Researcher: A phenylalanine just past the end of a helix marks a site on the archaeal 50S ribosomal protein L14e. The binder is a nanobody, and numbering runs sequentially along each chain.

The target: MFKPGLICRKTAGQEKGRVCIVLDVKDNLATIDGYVRKRKCNIGHLEPLASVELPNGASHEDILVLLEASGFKNGGIDKKKKAMKERWKKKSKAR

The starting nanobody: EVQLVESGGGLVQAGGSLRLSCVASGITIEDNALAWYRQPPGNERDWVATIYGEILAYADSVKGRFTVSRDNAKNTLYLQMNSLEPEDTATYYCWDFFSDIWGQGTLVTVSS

Folding the sequences together gives this model.
């Protein structure tokens, strides 16, 4: 069932194969974010992979950390992954 | 230096339970994204569960049977495994996203 917190793979379009998470569902349209542009997407173009309980207000960065830590990878985005890890290292040390 | 040490693995009969521990040093578990992975004999390492802030995520194959949690006072990550099946047989690893450091692994064998 398509609902907020569903991790999916896109099955169509320019971003086919990229992993995302559903933020909201209205009718046949899901608002998605992740290794895709944040946008609305027809649920018929999404393949469910896993489900999480996503807190309200999760940022794009939080979503990427979740996907990466959960083994859902987006090939060819090493620079973003490295920068994201560096920011988390600084946040962890600042405490 | 980040260090993760797993323990709690062993031999258990199908339907049984085990609790795995991962003691962390060099990081504060509360502030990090941590995950359990497992590697079945002769296979690739598979994602099992992630804990990141208030987010808990589980692979479909373990959802409802496994629970990830942490004890911030002991800086320890746990994996409670219930209703174990022979297909759960694997070496279980904890992993820290920030440091990209893996523990040594702990072997779980589930007999029928």

Modeller: That is target F72, which lies against nanobody W47. The structures here are predictions, and every change in binding is computed from them rather than measured.

Researcher: What does F97Y do? This CDR3 phenylalanine rests on target V65, E68, A69 and K85.

Modeller: It is predicted to boost binding. Tyrosine gives up K85 but keeps the other contacts and hydrogen-bonds to E68. Its hydroxyl probably suits a spot where a nonpolar patch meets an acid. F97Y is carried forward.

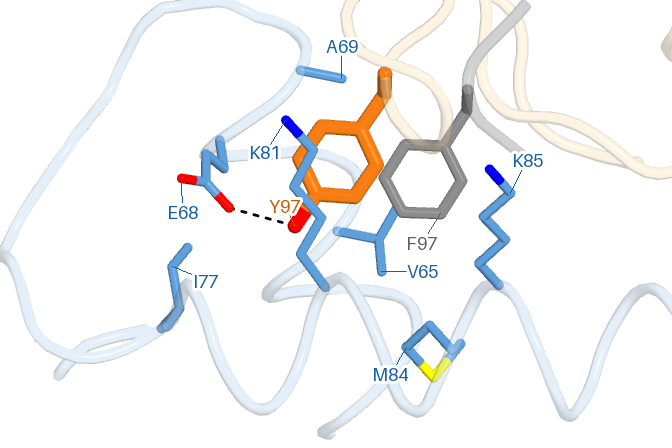
F97Y near target V65, E68 and A69, with the old side chain gray, the new one orange and target residues blue. Here and below, any dashes link polar atoms that lie close in one sampled model; the text counts only contacts that most of the models share.

Researcher: And Y52F+L56G, in CDR2? Y52 hydrogen-bonds to target D62 and W88 and packs against both and V65. L56 touches target E53, and their backbones hydrogen-bond.

Modeller: The modelled interface deteriorates. Phenylalanine keeps the packing without the hydrogen bonds, while glycine loses the backbone pairing and only grazes the target strand. Either loss could be responsible.

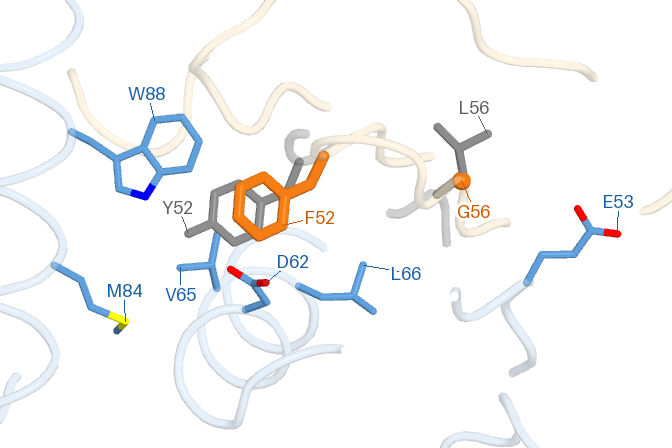
Y52F+L56G with target E53, D62, V65 and W88.

Researcher: What about N32V, where a CDR1 asparagine just brushes target W88?

Modeller: Predicted affinity holds steady. Valine packs against W88 while nanobody Y52 stops doing so, perhaps an even trade. The best design so far still has only F97Y.

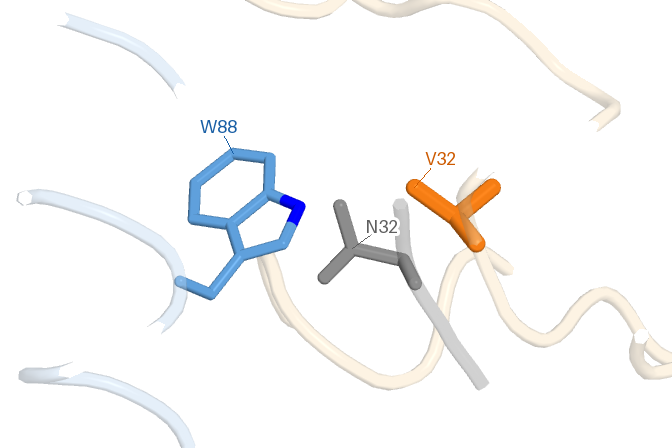
N32V beside target W88.

Researcher: Take Y52N, replacing the tyrosine that lies on target V65 and hydrogen-bonds to D62 and W88.

Modeller: It is predicted to be severely damaging. No reliable binding arrangement emerges, so the new contacts are unknown. Asparagine may be too short to cover V65 and reach D62.

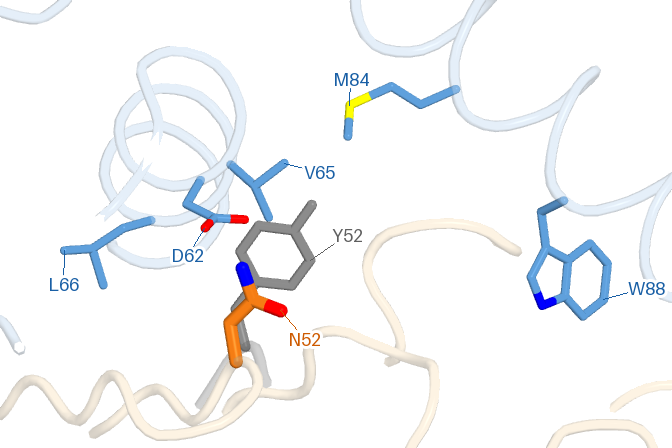
Y52N with target D62, V65 and W88.

Researcher: How does L56K fare? The leucine leans on target E53 and pairs with its backbone.

Modeller: Predicted affinity rises sharply, making this the best design so far. Lysine keeps the same contacts, and nanobody A57 now touches target L66. No salt bridge with E53 appears, and the contacts do not explain so large a gain.

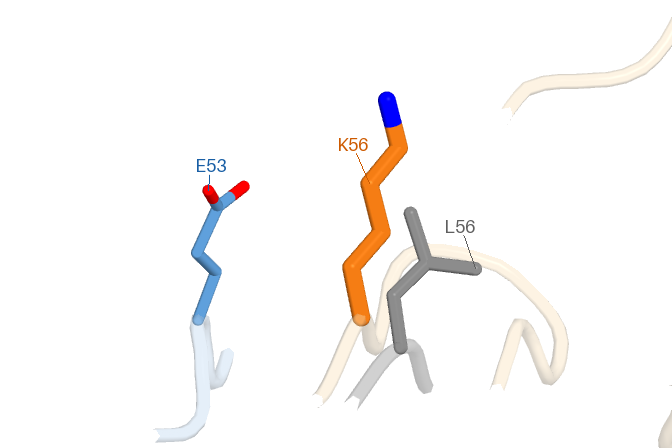
L56K beside target E53.

Researcher: Consider T50I. This CDR2 threonine sits against target L66 and hydrogen-bonds to S70.

Modeller: The modelled interface deteriorates badly. Isoleucine touches L66 and A69 but cannot bond to S70, and nanobody W47 loses target A50 and F72. The position seems to need a small polar group, with extra bulk disturbing its neighbours.

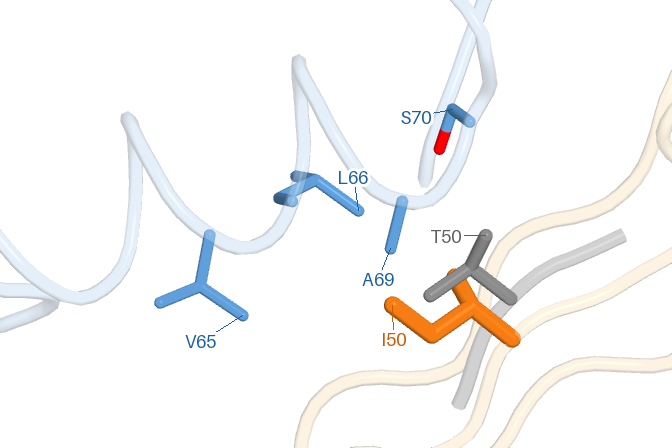
T50I among target V65, L66, A69 and S70.

Researcher: What happens with N32Q+F98I? N32 has no stable contact, while F98, in CDR3, lies against target V65 and W88.

Modeller: The pair is predicted to be tolerated, without a gain, and is left behind. Neither new residue holds on to the target, suggesting that the F98 ring contributes little.

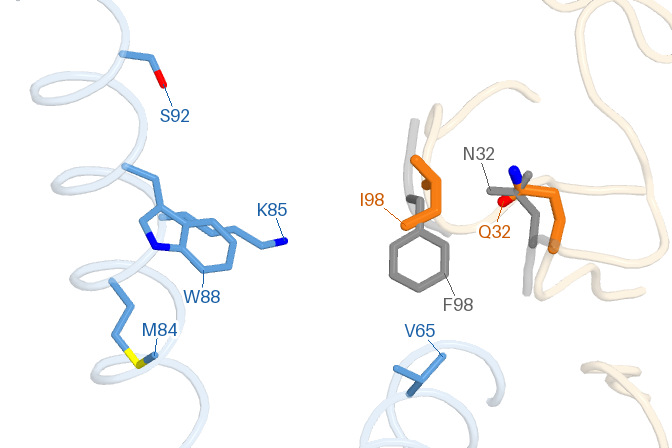
N32Q+F98I near target V65 and W88.

Researcher: And A35I, at a CDR1 alanine that scarcely reaches target A69?

Modeller: It is predicted to diminish binding. Isoleucine packs against A69, but nanobody Y37 loses its hydrogen bond to that residue's backbone. The larger side chain may hold the helix away.

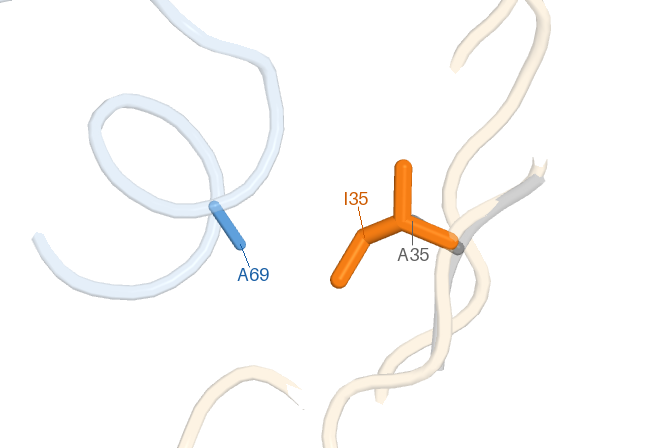
A35I beside target A69.

Researcher: What about F98M, replacing the ring that touches target V65 and W88?

Modeller: Predicted affinity is essentially unchanged. Methionine keeps W88 and loses V65, again suggesting an undemanding position. F98 stays.

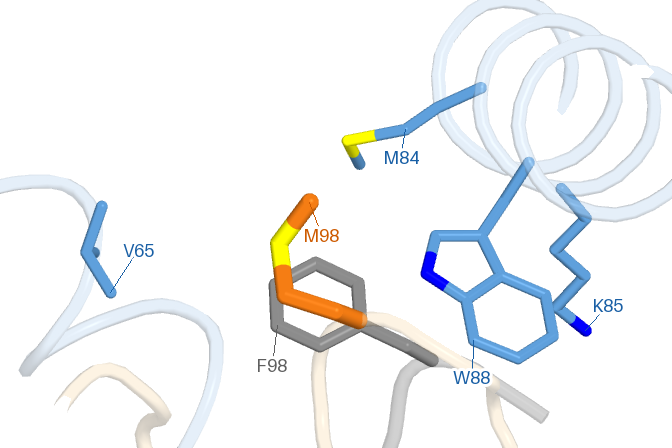
F98M near target V65 and W88.

Researcher: In CDR2, E54 rests on target P55. What does E54M do?

Modeller: It is predicted to be neutral and is not kept. Methionine rests on the same proline, so the glutamate's charge appears unimportant.

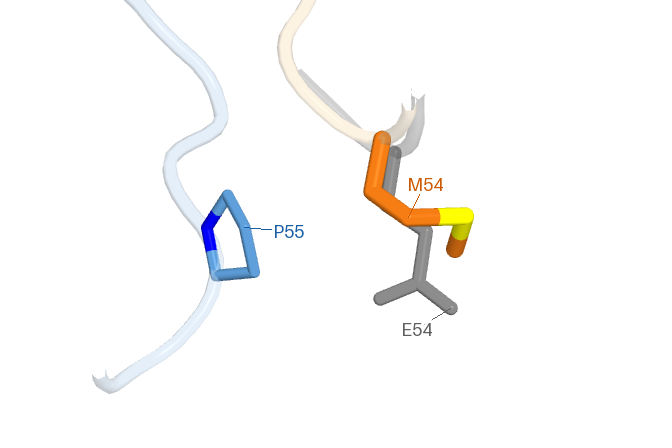
E54M beside target P55.

Researcher: How about Y52K? Here the tyrosine hydrogen-bonds to target D62 and packs against it and V65.

Modeller: Predicted affinity falls steeply, even though lysine forms a salt bridge with D62 and touches V65. A flexible charged chain apparently cannot replace a broad ring carrying a hydroxyl.

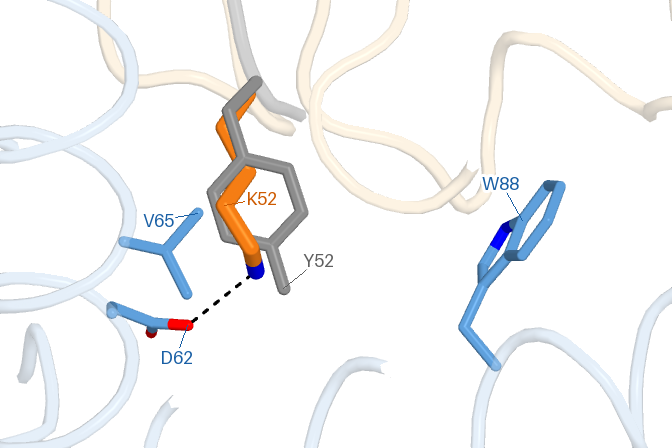
Y52K with target D62, V65 and W88.

Researcher: Take G53K+I55M, also in CDR2. G53 has no lasting contact, and I55 packs against target L54, P55 and L66.

Modeller: The modelled interface improves, and both substitutions are carried forward. Nanobody K53 forms a salt bridge with target D62, this time with Y52 still in place. Methionine keeps the isoleucine's contacts and adds target V52 and D62. Charge pairing and fuller packing could each help, but this mutant cannot separate them.

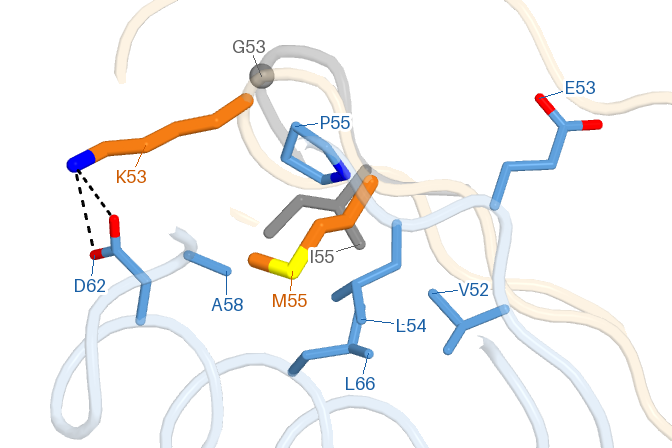
G53K+I55M with target V52, L54, P55, D62 and L66.

Researcher: And K56R? The lysine touches target E53 and shares a backbone hydrogen bond with it.

Modeller: Predicted binding stays level, so lysine remains. Arginine keeps those contacts and adds a salt bridge to E53, which may be worth little if water competes for both charges.

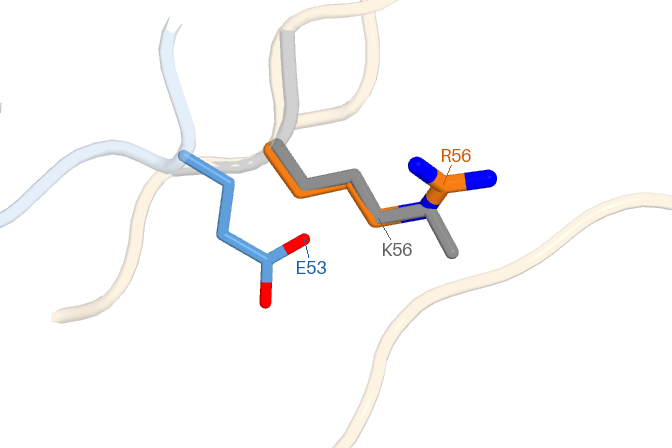
K56R beside target E53.

Researcher: What of T28K+N32E? Neither CDR1 residue touches the target consistently.

Modeller: The modelled interface is no better or worse. Nanobody E32 hydrogen-bonds to target W88, while K28 finds no steady partner. This loop looks peripheral, and neither substitution is retained.

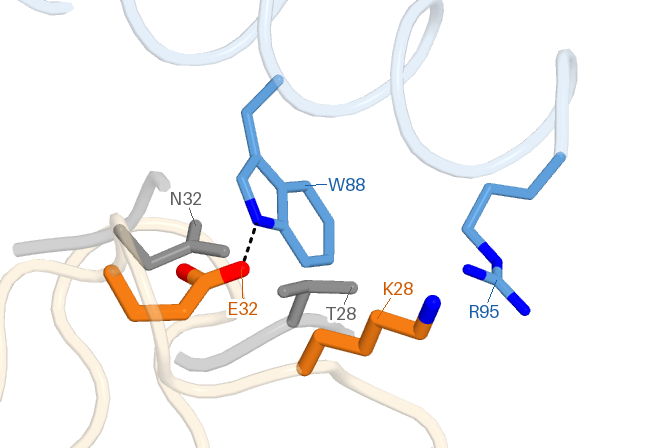
T28K+N32E near target W88 and R95.

Researcher: In CDR3, W95 lies against target A69. What does W95H do?

Modeller: It is predicted to be tolerated, though it is not adopted. Histidine makes no stable contact, so the tryptophan's hold on A69 seems dispensable.

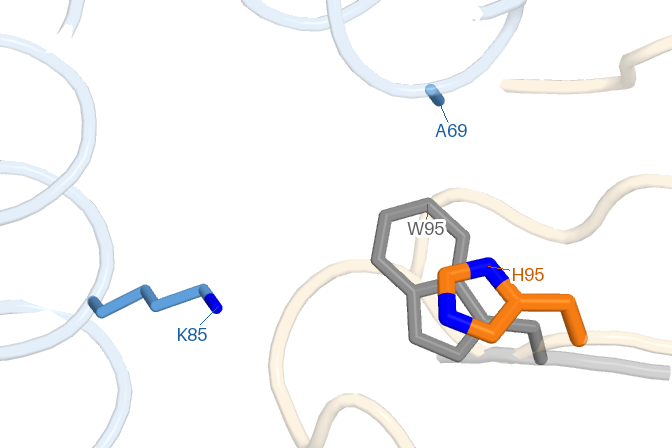
W95H near target A69 and K85.

Researcher: Consider A57L. This CDR2 alanine touches target V52 and L66.

Modeller: It is predicted to diminish binding greatly. Leucine contacts target I7 instead, nanobody T50 loses L66, and nanobody W47 loses target A50 and F72. The space probably fits only a small side chain, so leucine shifts the surrounding interface.

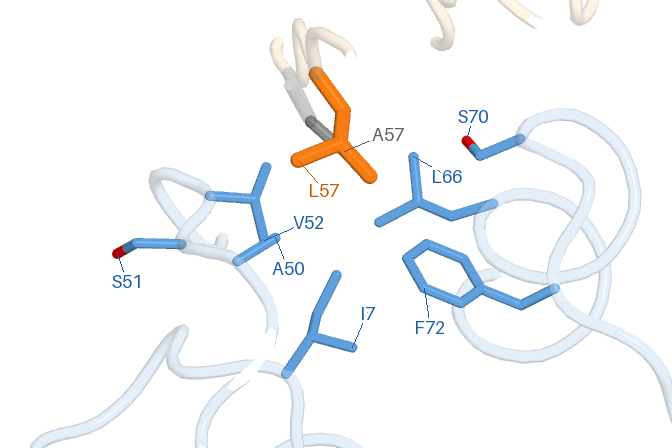
A57L among target I7, V52, L66 and F72.

Researcher: What about F98D+D100N in CDR3? F98 now touches target V65, and D100 has no regular partner.

Modeller: Predicted affinity hardly moves, and the pair is set aside. Neither replacement engages the target steadily, which fits the other substitutions of F98.

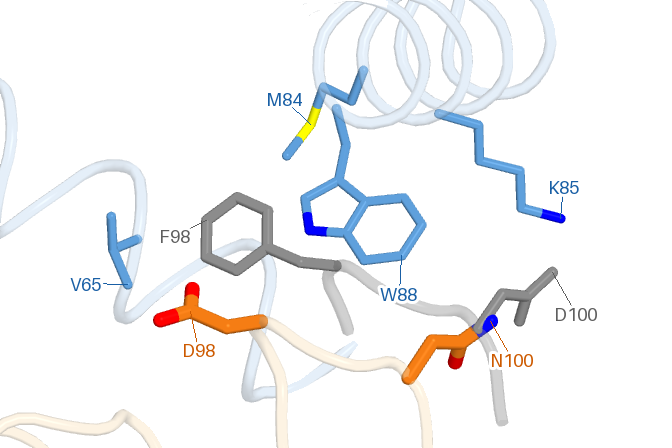
F98D+D100N near target V65 and W88.

Researcher: And D31G? This CDR1 aspartate pairs with target R95 in the starting design but has no steady contact in the best design so far.

Modeller: It is predicted to make no real difference, so D31 stays. Glycine has no partner either, although nanobody N32 now touches target W88. There was probably little to lose.

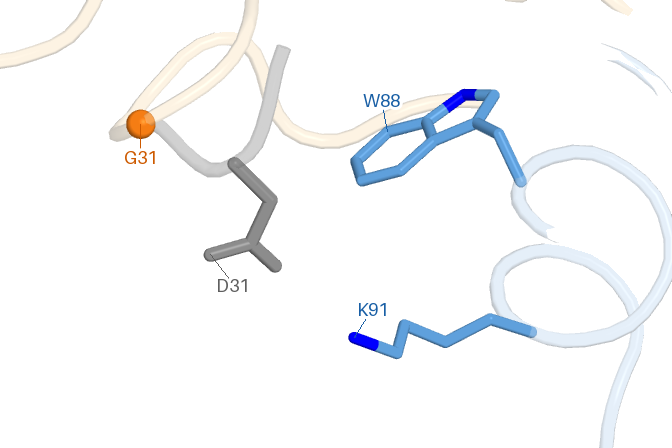
D31G near target W88 and K91.

Researcher: What does K56L do? It restores leucine where lysine touches target E53 and pairs with its backbone.

Modeller: Surprisingly, predicted affinity stays about the same, and lysine is retained. Leucine keeps both interactions, and nanobody D31 regains its salt bridge with target R95. The earlier gain from L56K may depend on the surrounding sequence, which now includes G53K+I55M, so it is weak evidence that this position needs a positive charge.

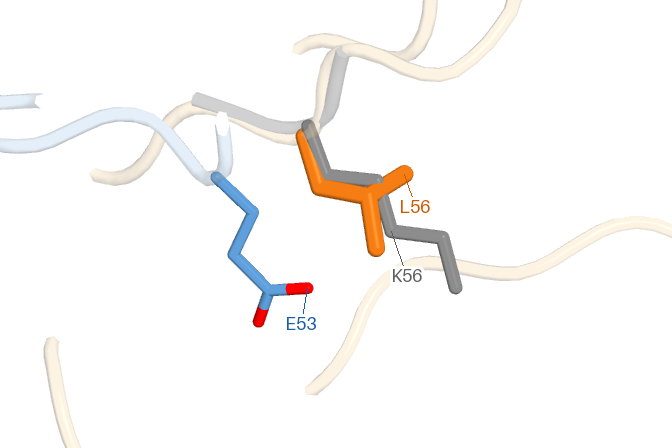
K56L beside target E53.

Researcher: Which design is best overall?

Modeller: The one with G53K+I55M+L56K+F97Y. Its interface is modelled with confidence, and its predicted binding is much stronger than that of the starting nanobody.

Its sequence: EVQLVESGGGLVQAGGSLRLSCVASGITIEDNALAWYRQPPGNERDWVATIYKEMKAYADSVKGRFTVSRDNAKNTLYLQMNSLEPEDTATYYCWDYFSDIWGQGTLVTVSS

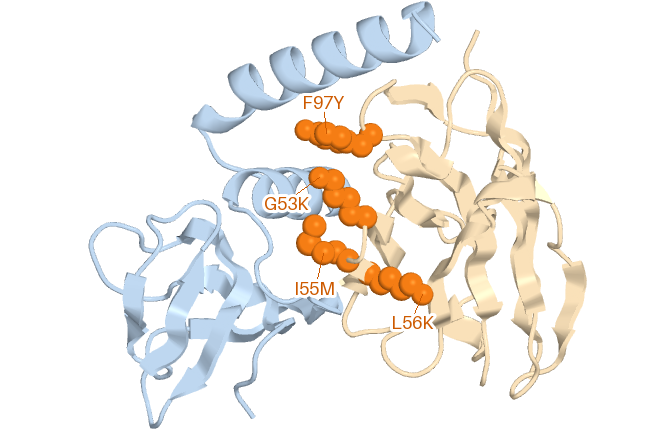
The final complex, with the target pale blue, the nanobody pale orange and side chains that differ from the start as orange spheres.

Researcher: What does this target want from a binder?

Modeller: The predictions favor a CDR2 that fits closely against both the helix and the neighbouring strand. On the nanobody, that means tyrosine at 52 to cover target V65 and bond to D62, a small hydroxyl-bearing residue at 50 for target S70, and alanine at 57 against target V52 and L66. Lysine at 53 and methionine at 55 are favored as a pair, offering a charge for D62 and a flexible nonpolar chain for the patch around L66.

Nanobody positions 56 and 58 pair with the strand through their backbones, and lysine, arginine or leucine can serve at 56. Tyrosine at 97 reaches target E68, while framework W47 covers target F72 and framework Y37 bonds to the backbone of A69.

Nanobody positions 28, 31, 32, 54, 95, 98 and 100 accept the substitutions tried without a predicted benefit. The predictions argue against added bulk at 35, 50 or 57, and against giving up the tyrosine at 52, even for a salt bridge.